# Nanobody substitutions against a gamma-butyrobetaine hydroxylase-like domain

This site asks a binder to cover a mixed surface, where nonpolar side chains lie among charged groups and backbone atoms that need hydrogen-bond partners once water is displaced. The target is a gamma-butyrobetaine hydroxylase-like N-terminal domain-containing protein from Planctomycetia, and the binder is a nanobody (VHH). Every complex described here is a computed model, and every binding outcome is a prediction drawn from those models, not a measurement.

Target sequence: MTPADIQADRPNRTLKIEWSDGQTGSVDFWSLRVSCRCARCISEHTDERILNPDDVPRDVSIDSMELVGGYAIKIRWTDGHDTGLYTWEHLREATIAG

Starting nanobody: QVQLVESGGGLVQPGGSLRLSCAASGRTSRRRLIAYEAWFRQAPGQGLEAVATINNLDGNIYYADSVKGRFTISRDNSKNTLYLQMNSLRAEDTAVYYCAAQSITSEGYNYWGQGTLVTVSS

Computed backbone of the complex, before any changes:
């Protein structure tokens, strides 16, 4: 399942995605930011969360997004976090399943 | 598939201006399927340089340092056309200019025009 459209809605602090199956969904920036799976946020060895959600500002926003390899986006957040890679599977879970 | 056709190139004096257009046509050219829209250029004997990019994912616009303050990228959604306004042109801006687009699921720019020549000369 791949995105057909991705839009950052900064006034509402949500990421909106239309998927190739025609479903649409959204996730708020704070929730997406705290779900980051990079090595600074989740232990590579134990899969336990390192990131404390309380350390992420509730008004966190997206500075920029870039495509990675046709399978993910990399997001730079306004809290300075820029190591987050968000695969289509992760984004599907965040916008539809969850 | 998206087809891209550039126009507006030509001969202009230093300090002059040109506006390049890139018309998108074909099966569907909806902007929401396109993550990046960009102008590239290739000067004689040089590699390909990205001069201006619209990132449709986050709304940000990028310019190469060599053109900042002189070039402006824009898009007219009603005409499905990307523009490059080039002001204060210099001899080093002489190049073939290409418009390009990258779909959300592509690993690189997957749509390209044939190019339009811009010559800046007295």
């Amino acid at each position: 399942m791949t995105p057909a459209d991705i839009q950052a809605d900064r006034p509402n602090r949500t990421l909106k995605i239309e998927w190739s199956d025609g479903q649409t969904g959204s996730v708020d920036f704070w929730s997406l930011r705290v779900s980051c799976r990079c090595a600074r946020c989740i232990s590579e060895h134990t899969d336990e969360r390192i990131l404390n959600p309380d350390d992420v500002p509730r008004d966190v926003s997206i500075d920029s997004m870039e495509l990675v390899g046709g399978y993910a986006i990399k997001i730079r957040w306004t809290d300075g976090h820029d190591t987050g890679l968000y695969t289509w599977e992760h984004l599907r879970e965040a916008t539809i399943a969850g | 598939q998206v087809q891209l056709v550039e126009s507006g190139g030509g001969l202009v004096q230093p300090g002059g201006s040109l506006r390049l257009s890139c018309a998108a046509s074909g099966r569907t050219s909806r902007r929401r399927l396109i993550a990046y829209e960009a102008w590239f250029r290739q000067a004689p004997g040089q590699g390909l340089e990205a001069v201006a990019t619209i990132n449709n994912l986050d709304g940000n616009i990028y310019y190469a340092d060599s053109v900042k303050g002189r070039f402006t990228i824009s898009r007219d959604n009603s005409k499905n056309t990307l523009y490059l306004q080039m002001n204060s042109l210099r001899a080093e801006d002489t190049a073939v200019y290409y418009c390009a687009a990258q779909s959300i699921t592509s690993e690189g720019y997957n749509y390209w025009g044939q190019g339009t020549l811009v010559t800046v000369s007295s």

Numbering is sequential along each chain and follows no antibody scheme. Each mutant carries one nanobody substitution and is compared with the parent sequence, meaning the best design up to that point.

## p.Ile104Phe

Ile104 in CDR3 rests against target Pro3, Asp5 and Trp88. Replacing it with phenylalanine is predicted to strengthen binding, and the mutant becomes the parent sequence. The ring covers target Pro3, Ala4, Asp5 and Ile6. This broader coverage probably outweighs the loss of its Trp88 contact and of one between binder Leu57 and target Leu67.

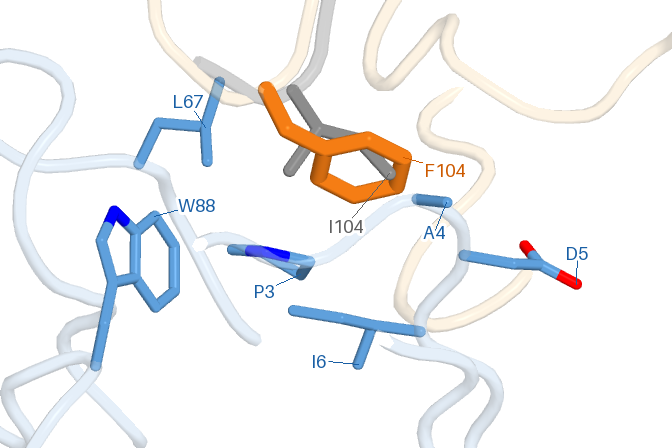
The p.Ile104Phe substitution, with the old side chain gray, the new one orange, and target Pro3 to Ile6, Leu67 and Trp88 blue. Throughout, dashed lines are the polar contacts of just the one model drawn; a bond that most other predictions lack is treated as absent in the text.

## p.Glu107Asp

Glu107 in CDR3 touches target Gly69. Shortening it to aspartate leaves predicted binding about the same, so the parent keeps glutamate. Aspartate has the same charge and still reaches Gly69, suggesting that the extra length adds little.

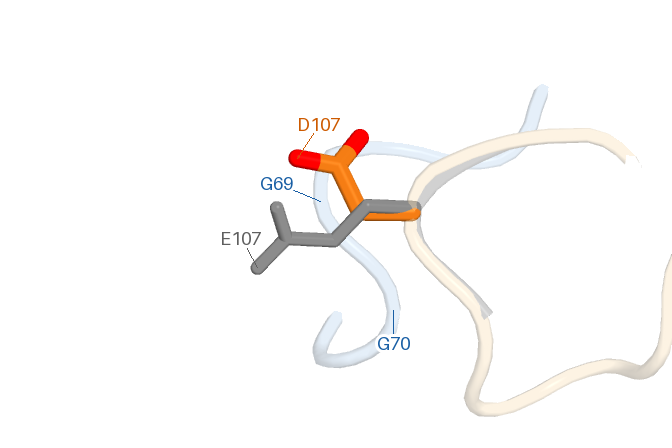
The p.Glu107Asp substitution beside target Gly69 and Gly70.

## p.Leu33Phe

Leu33 in CDR1 lies against target Ala4, and their backbones share a hydrogen bond. Phenylalanine here is predicted to strengthen binding and is carried forward. It keeps both interactions and extends to target Ser20. Elsewhere, binder Leu57 gains target Glu66 and binder Phe104 gains target Trp88, so the benefit may combine longer reach with a small settling of the interface.

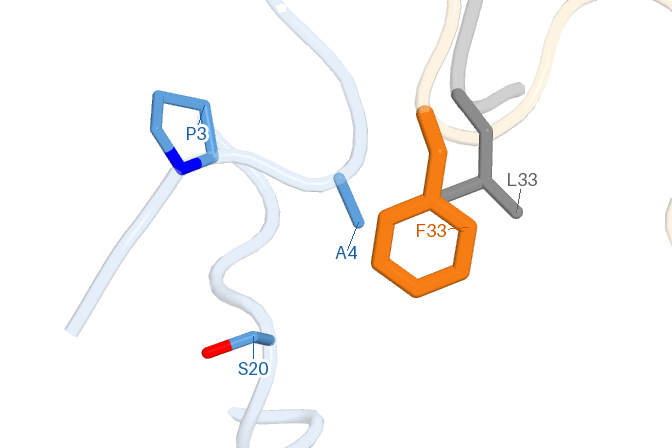
The p.Leu33Phe substitution with target Pro3, Ala4 and Ser20.

## p.Phe33Tyr

This mutant adds a hydroxyl to Phe33, which contacts target Ala4 and Ser20. The change is predicted to weaken binding, and phenylalanine stays. Tyrosine preserves the Ala4 interactions but loses Ser20, while binder Leu57 and Phe104 let go of target Glu66 and Trp88, respectively. The hydroxyl may be hard to accommodate without shifting the fit.

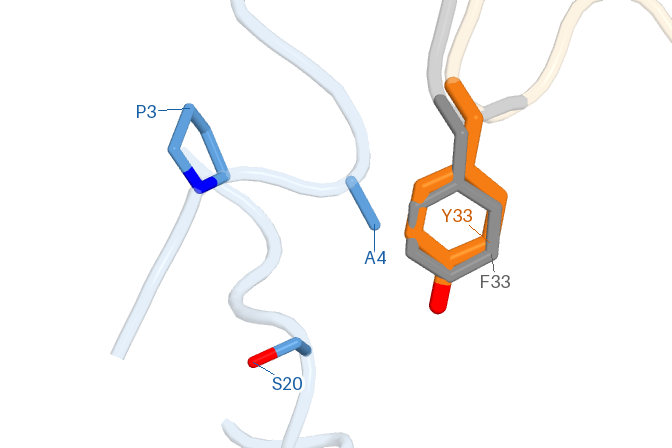
Target Pro3, Ala4 and Ser20 around p.Phe33Tyr.

## p.Phe104Pro

Phe104 now spans target Pro3 through Ile6 as well as Trp88. Proline in its place is predicted to weaken binding greatly and is not kept. It only grazes target Pro3, Leu67, Gly70 and Trp88. Losing the broad aromatic face is the likely cause, perhaps compounded by proline's constraint on the CDR3 backbone.

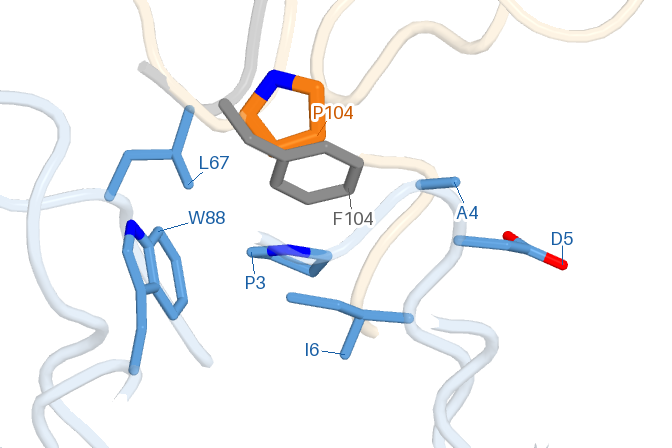
The p.Phe104Pro substitution with target Pro3 to Ile6, Leu67 and Trp88.

## p.Asn56His

Asn56 in CDR2 makes only glancing contact with target Ile6. With histidine there, predicted binding is essentially unchanged, and the parent sequence stands. His56 hydrogen-bonds through its backbone to target Gln7, while binder Leu57 loses target Glu66. Neither side chain at position 56 appears to contribute much directly.

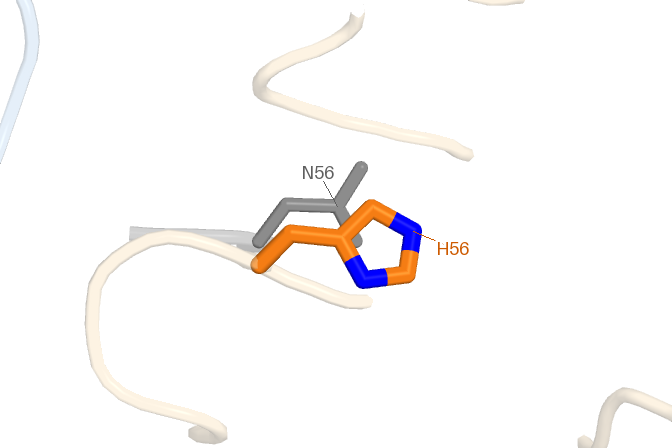
The p.Asn56His substitution, with no target residue near enough to draw.

## p.Arg31Lys

Arg31 in CDR1 forms a salt bridge with target Asp5. Exchanging it for lysine makes no appreciable difference to predicted binding, so arginine remains. Lysine forms the same bridge, as one might expect of another long, positively charged side chain.

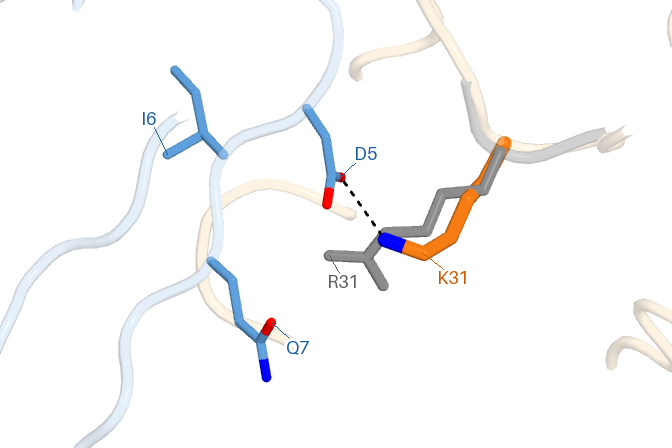
The p.Arg31Lys substitution near target Asp5, Ile6 and Gln7.

## p.Leu57Val

Leu57 in CDR2 sits against target Ile6, Met65 and Glu66. The valine substitution is predicted to weaken binding and is dropped. Valine retains Ile6 and Met65 but not Glu66, and its shorter side chain probably fills this largely nonpolar patch less completely.

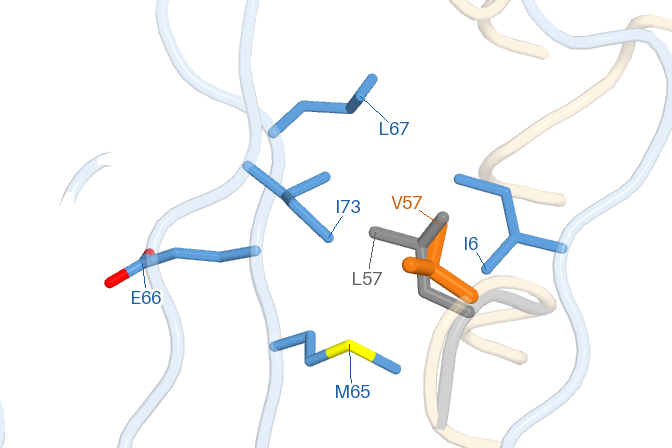
The p.Leu57Val substitution among target Ile6, Met65, Glu66, Leu67 and Ile73.

## p.Ser103Asp

Ser103 in CDR3 just brushes target Leu67. The aspartate mutant is predicted to bind about as well as the parent sequence, which is retained. Contact with Leu67 stays marginal, and binder Leu57 loses target Glu66. The new charge presumably remains exposed to water, where it costs little.

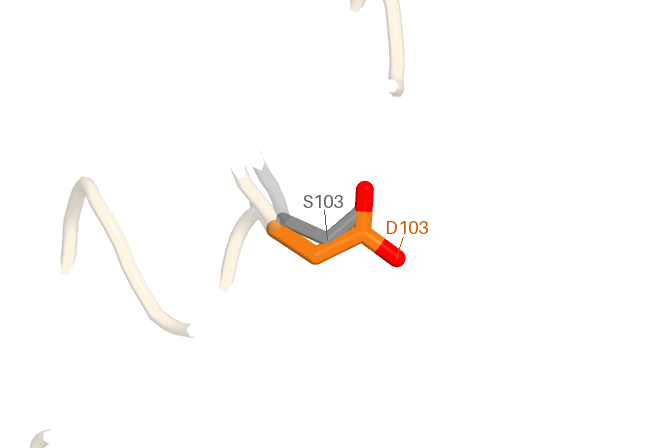
The p.Ser103Asp substitution, with no target residue within drawing range.

## p.Ser103Trp

The same serine, at the fringe of target Leu67, now becomes tryptophan. This is predicted to weaken binding sharply, so serine stays. Trp103 still hardly meets Leu67, while binder Leu57 loses target Glu66 and binder Phe104 loses target Trp88. The bulky ring may disturb the loop around its neighbor, though the contacts alone do not explain so large an effect.

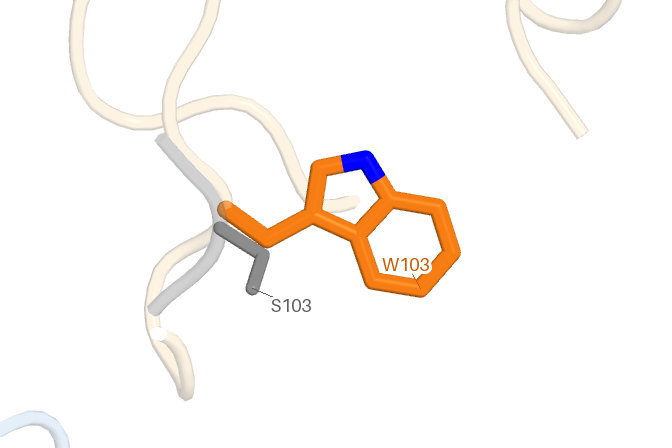
A close-up of p.Ser103Trp, with no target residue close enough to show.

## p.Phe104His

Histidine replaces Phe104, whose ring lies along target Pro3 to Ile6 and Trp88. Predicted binding is far weaker, and the substitution is discarded. The modeling yields no reliable placement for this mutant, so its contacts cannot be described. A smaller, more polar ring is plausibly a poor match for this surface.

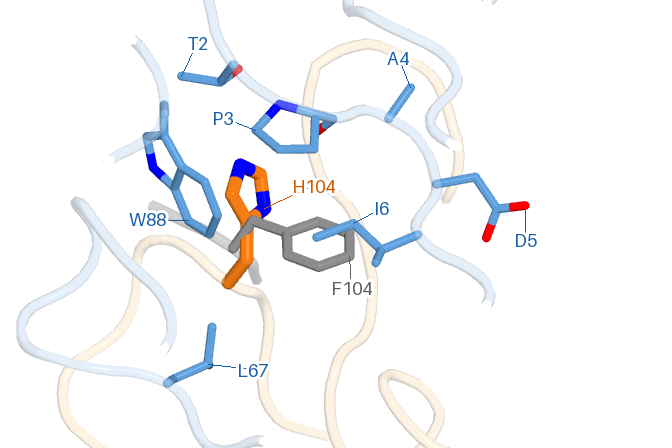
The p.Phe104His substitution with target Thr2 to Ile6, Leu67 and Trp88.

## p.Arg31Thr

Arg31, the salt-bridge partner of target Asp5, is changed to threonine. Predicted binding holds roughly level, and the parent keeps arginine. Threonine gives up the bridge and only skims target Ala4. Together with the lysine mutant, this suggests that the charge pair brings little net benefit, as is common where water competes for both partners.

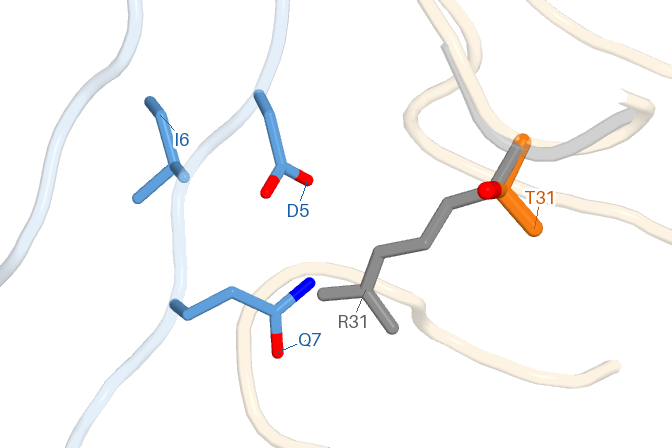
Target Asp5, Ile6 and Gln7 near p.Arg31Thr.

## p.Leu57Met

Methionine takes the place of Leu57, which contacts target Ile6, Met65 and Glu66. The substitution is predicted to strengthen binding and joins the parent sequence. Met57 keeps those neighbors, adds target Leu67 and Ile73, and makes a backbone-to-backbone hydrogen bond with target Ala8. Its longer, unbranched side chain probably threads farther among the nonpolar strand residues than leucine or valine can.

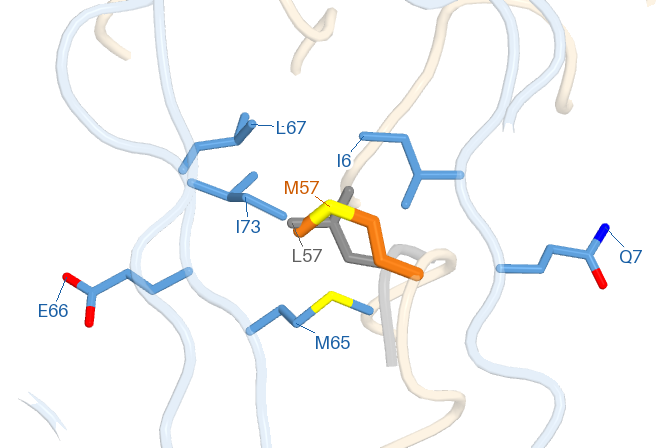
The p.Leu57Met substitution among target Ile6, Gln7, Met65 to Leu67 and Ile73.

## p.Asp58Thr

Asp58 in CDR2 touches target Ser64, hydrogen-bonds to the backbone of target Met65, and uses its own backbone to bond with target Arg10. Threonine is predicted to weaken binding severely and is not adopted. It keeps the Arg10 bond and rests against Met65, but the Met65 hydrogen bond and Ser64 contact disappear.

CDR1 also loosens: binder Arg32 loses target Ala4, and binder Phe33 loses both target Ser20 and its backbone bond to Ala4. Aspartate may therefore help position the whole nanobody.

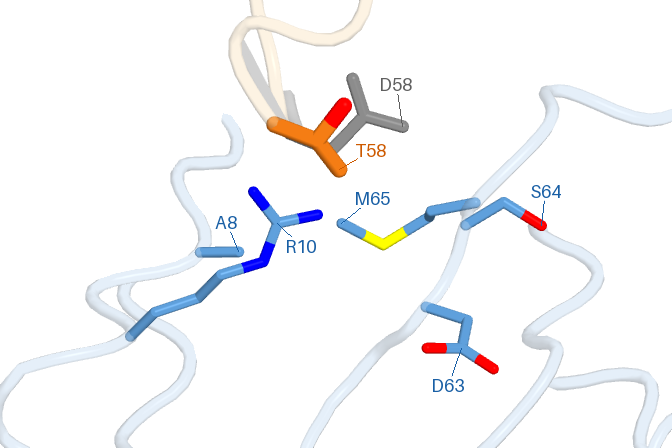
The p.Asp58Thr substitution with target Ala8, Arg10, Asp63, Ser64 and Met65.

## p.Phe104Tyr

Phe104, still against target Pro3 to Ile6 and Trp88, gains a hydroxyl. The prediction shows no clear change in binding, and phenylalanine is retained. Tyrosine preserves all these contacts and adds a hydrogen bond to the Ile6 backbone. That bond may just repay the cost of stripping water from the hydroxyl.

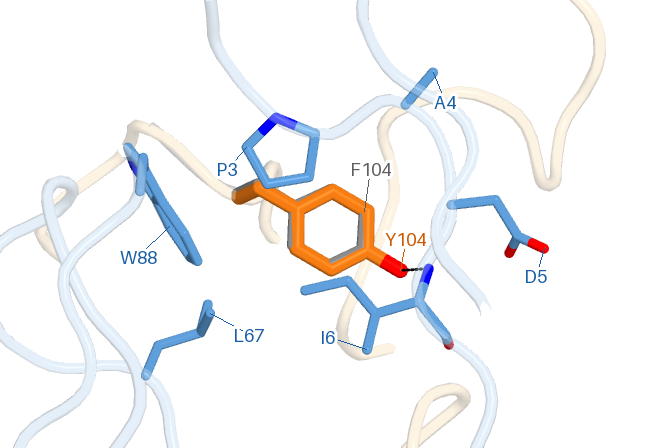
Target Pro3 to Ile6, Leu67 and Trp88 around p.Phe104Tyr.

## p.Asn55Leu

Asn55 in CDR2 hydrogen-bonds to the backbone of target Met65. Substituting leucine is predicted to weaken binding, so asparagine remains. Leucine is similar in size but makes only faint contact with Met65. Its side chain cannot form the hydrogen bond, which likely accounts for the loss.

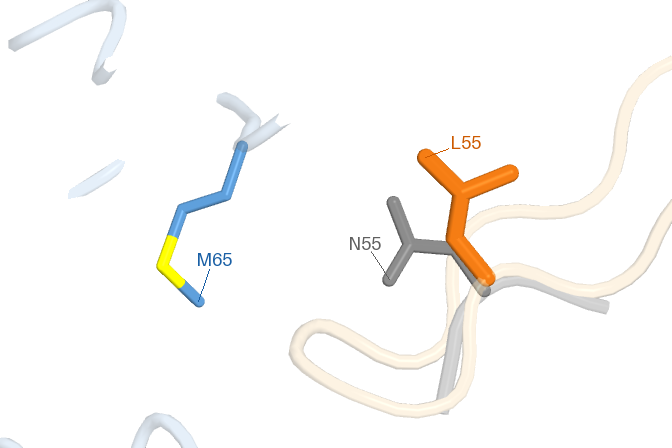
The p.Asn55Leu substitution beside target Met65.

## p.Phe104Asp

This mutant puts aspartate where Phe104 meets target Pro3 to Ile6 and Trp88. It is predicted to weaken binding greatly, and the parent sequence is unchanged. No trustworthy bound arrangement emerges. Aspartate removes the large nonpolar face and would place a negative charge near target Asp5, either of which could be responsible.

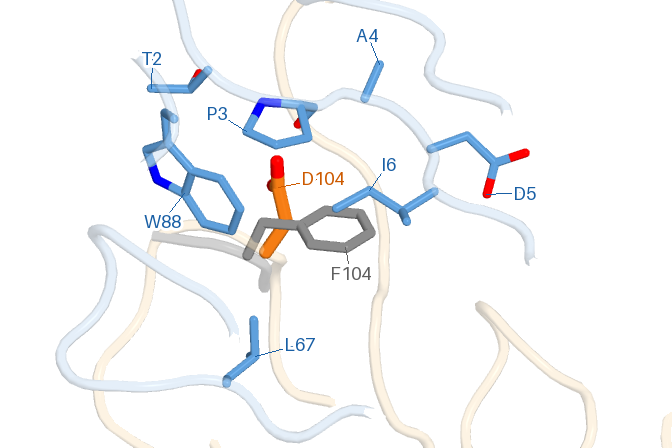
The p.Phe104Asp mutant laid onto the parent's pose, with target Thr2 to Ile6, Leu67 and Trp88.

## p.Met57Ala

Met57 contacts target Ile6, Met65, Glu66, Leu67 and Ile73, and its backbone bonds to that of target Ala8. Trimming it to alanine gives far weaker predicted binding, so methionine stays. Only the Ile6 contact and Ala8 bond survive, suggesting that the side chain supplies much of this position's value.

Other contacts rearrange too. Binder Arg32 moves from target Ala4 to Asp5, binder Asp58 settles against target Met65, and binder Phe33 and Phe104 lose target Ser20 and Trp88, respectively.

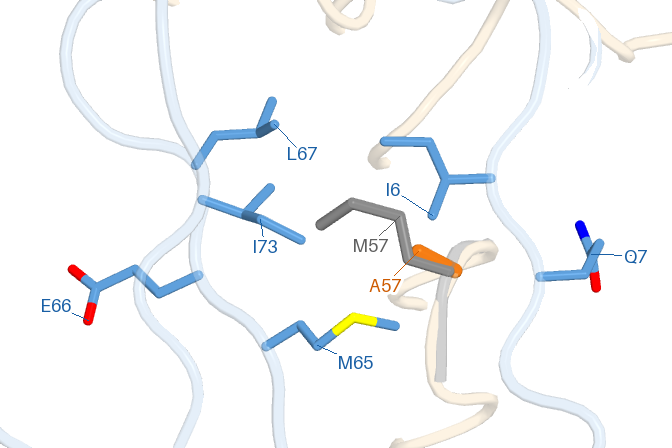
The p.Met57Ala substitution among target Ile6, Gln7, Met65 to Leu67 and Ile73.

## p.Leu33Phe, p.Leu57Met and p.Ile104Phe together

The best design overall carries these three substitutions, one in each CDR. It is predicted to bind far more strongly than the starting nanobody, and its interface is modeled with confidence.

Final nanobody: QVQLVESGGGLVQPGGSLRLSCAASGRTSRRRFIAYEAWFRQAPGQGLEAVATINNMDGNIYYADSVKGRFTISRDNSKNTLYLQMNSLRAEDTAVYYCAAQSFTSEGYNYWGQGTLVTVSS

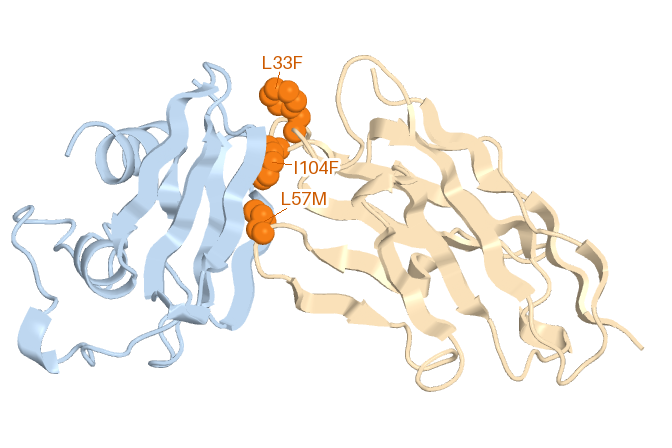
The whole final complex, with the target pale blue, the nanobody pale orange, and side chains that differ from the start as orange spheres.

## What this target wants from a binder

The predictions favor well-fitted nonpolar side chains at three binder positions. Position 104 wants a broad aromatic ring against target Pro3 to Ile6 and Trp88, with phenylalanine and tyrosine about equal. Position 57 wants length and flexibility, with methionine reaching from target Ile6 and Met65 to Leu67 and Ile73. At position 33, beside target Ala4 and Ser20, phenylalanine fares better than leucine or tyrosine.

They also favor keeping binder Asn55 and Asp58, whose polar side chains hydrogen-bond to the target's Met65 backbone. Binder positions 31, 56 and 107 tolerate the substitutions tried, even when the salt bridge to target Asp5 is lost.

The changes to avoid are those predicted to weaken binding: proline, histidine or aspartate at 104, shorter side chains at 57, a ring hydroxyl at 33, and replacements at 55 or 58 that give up the Met65 hydrogen bonds. Position 103 accepts aspartate but not tryptophan, so a residue that scarcely meets the target is not necessarily free to grow.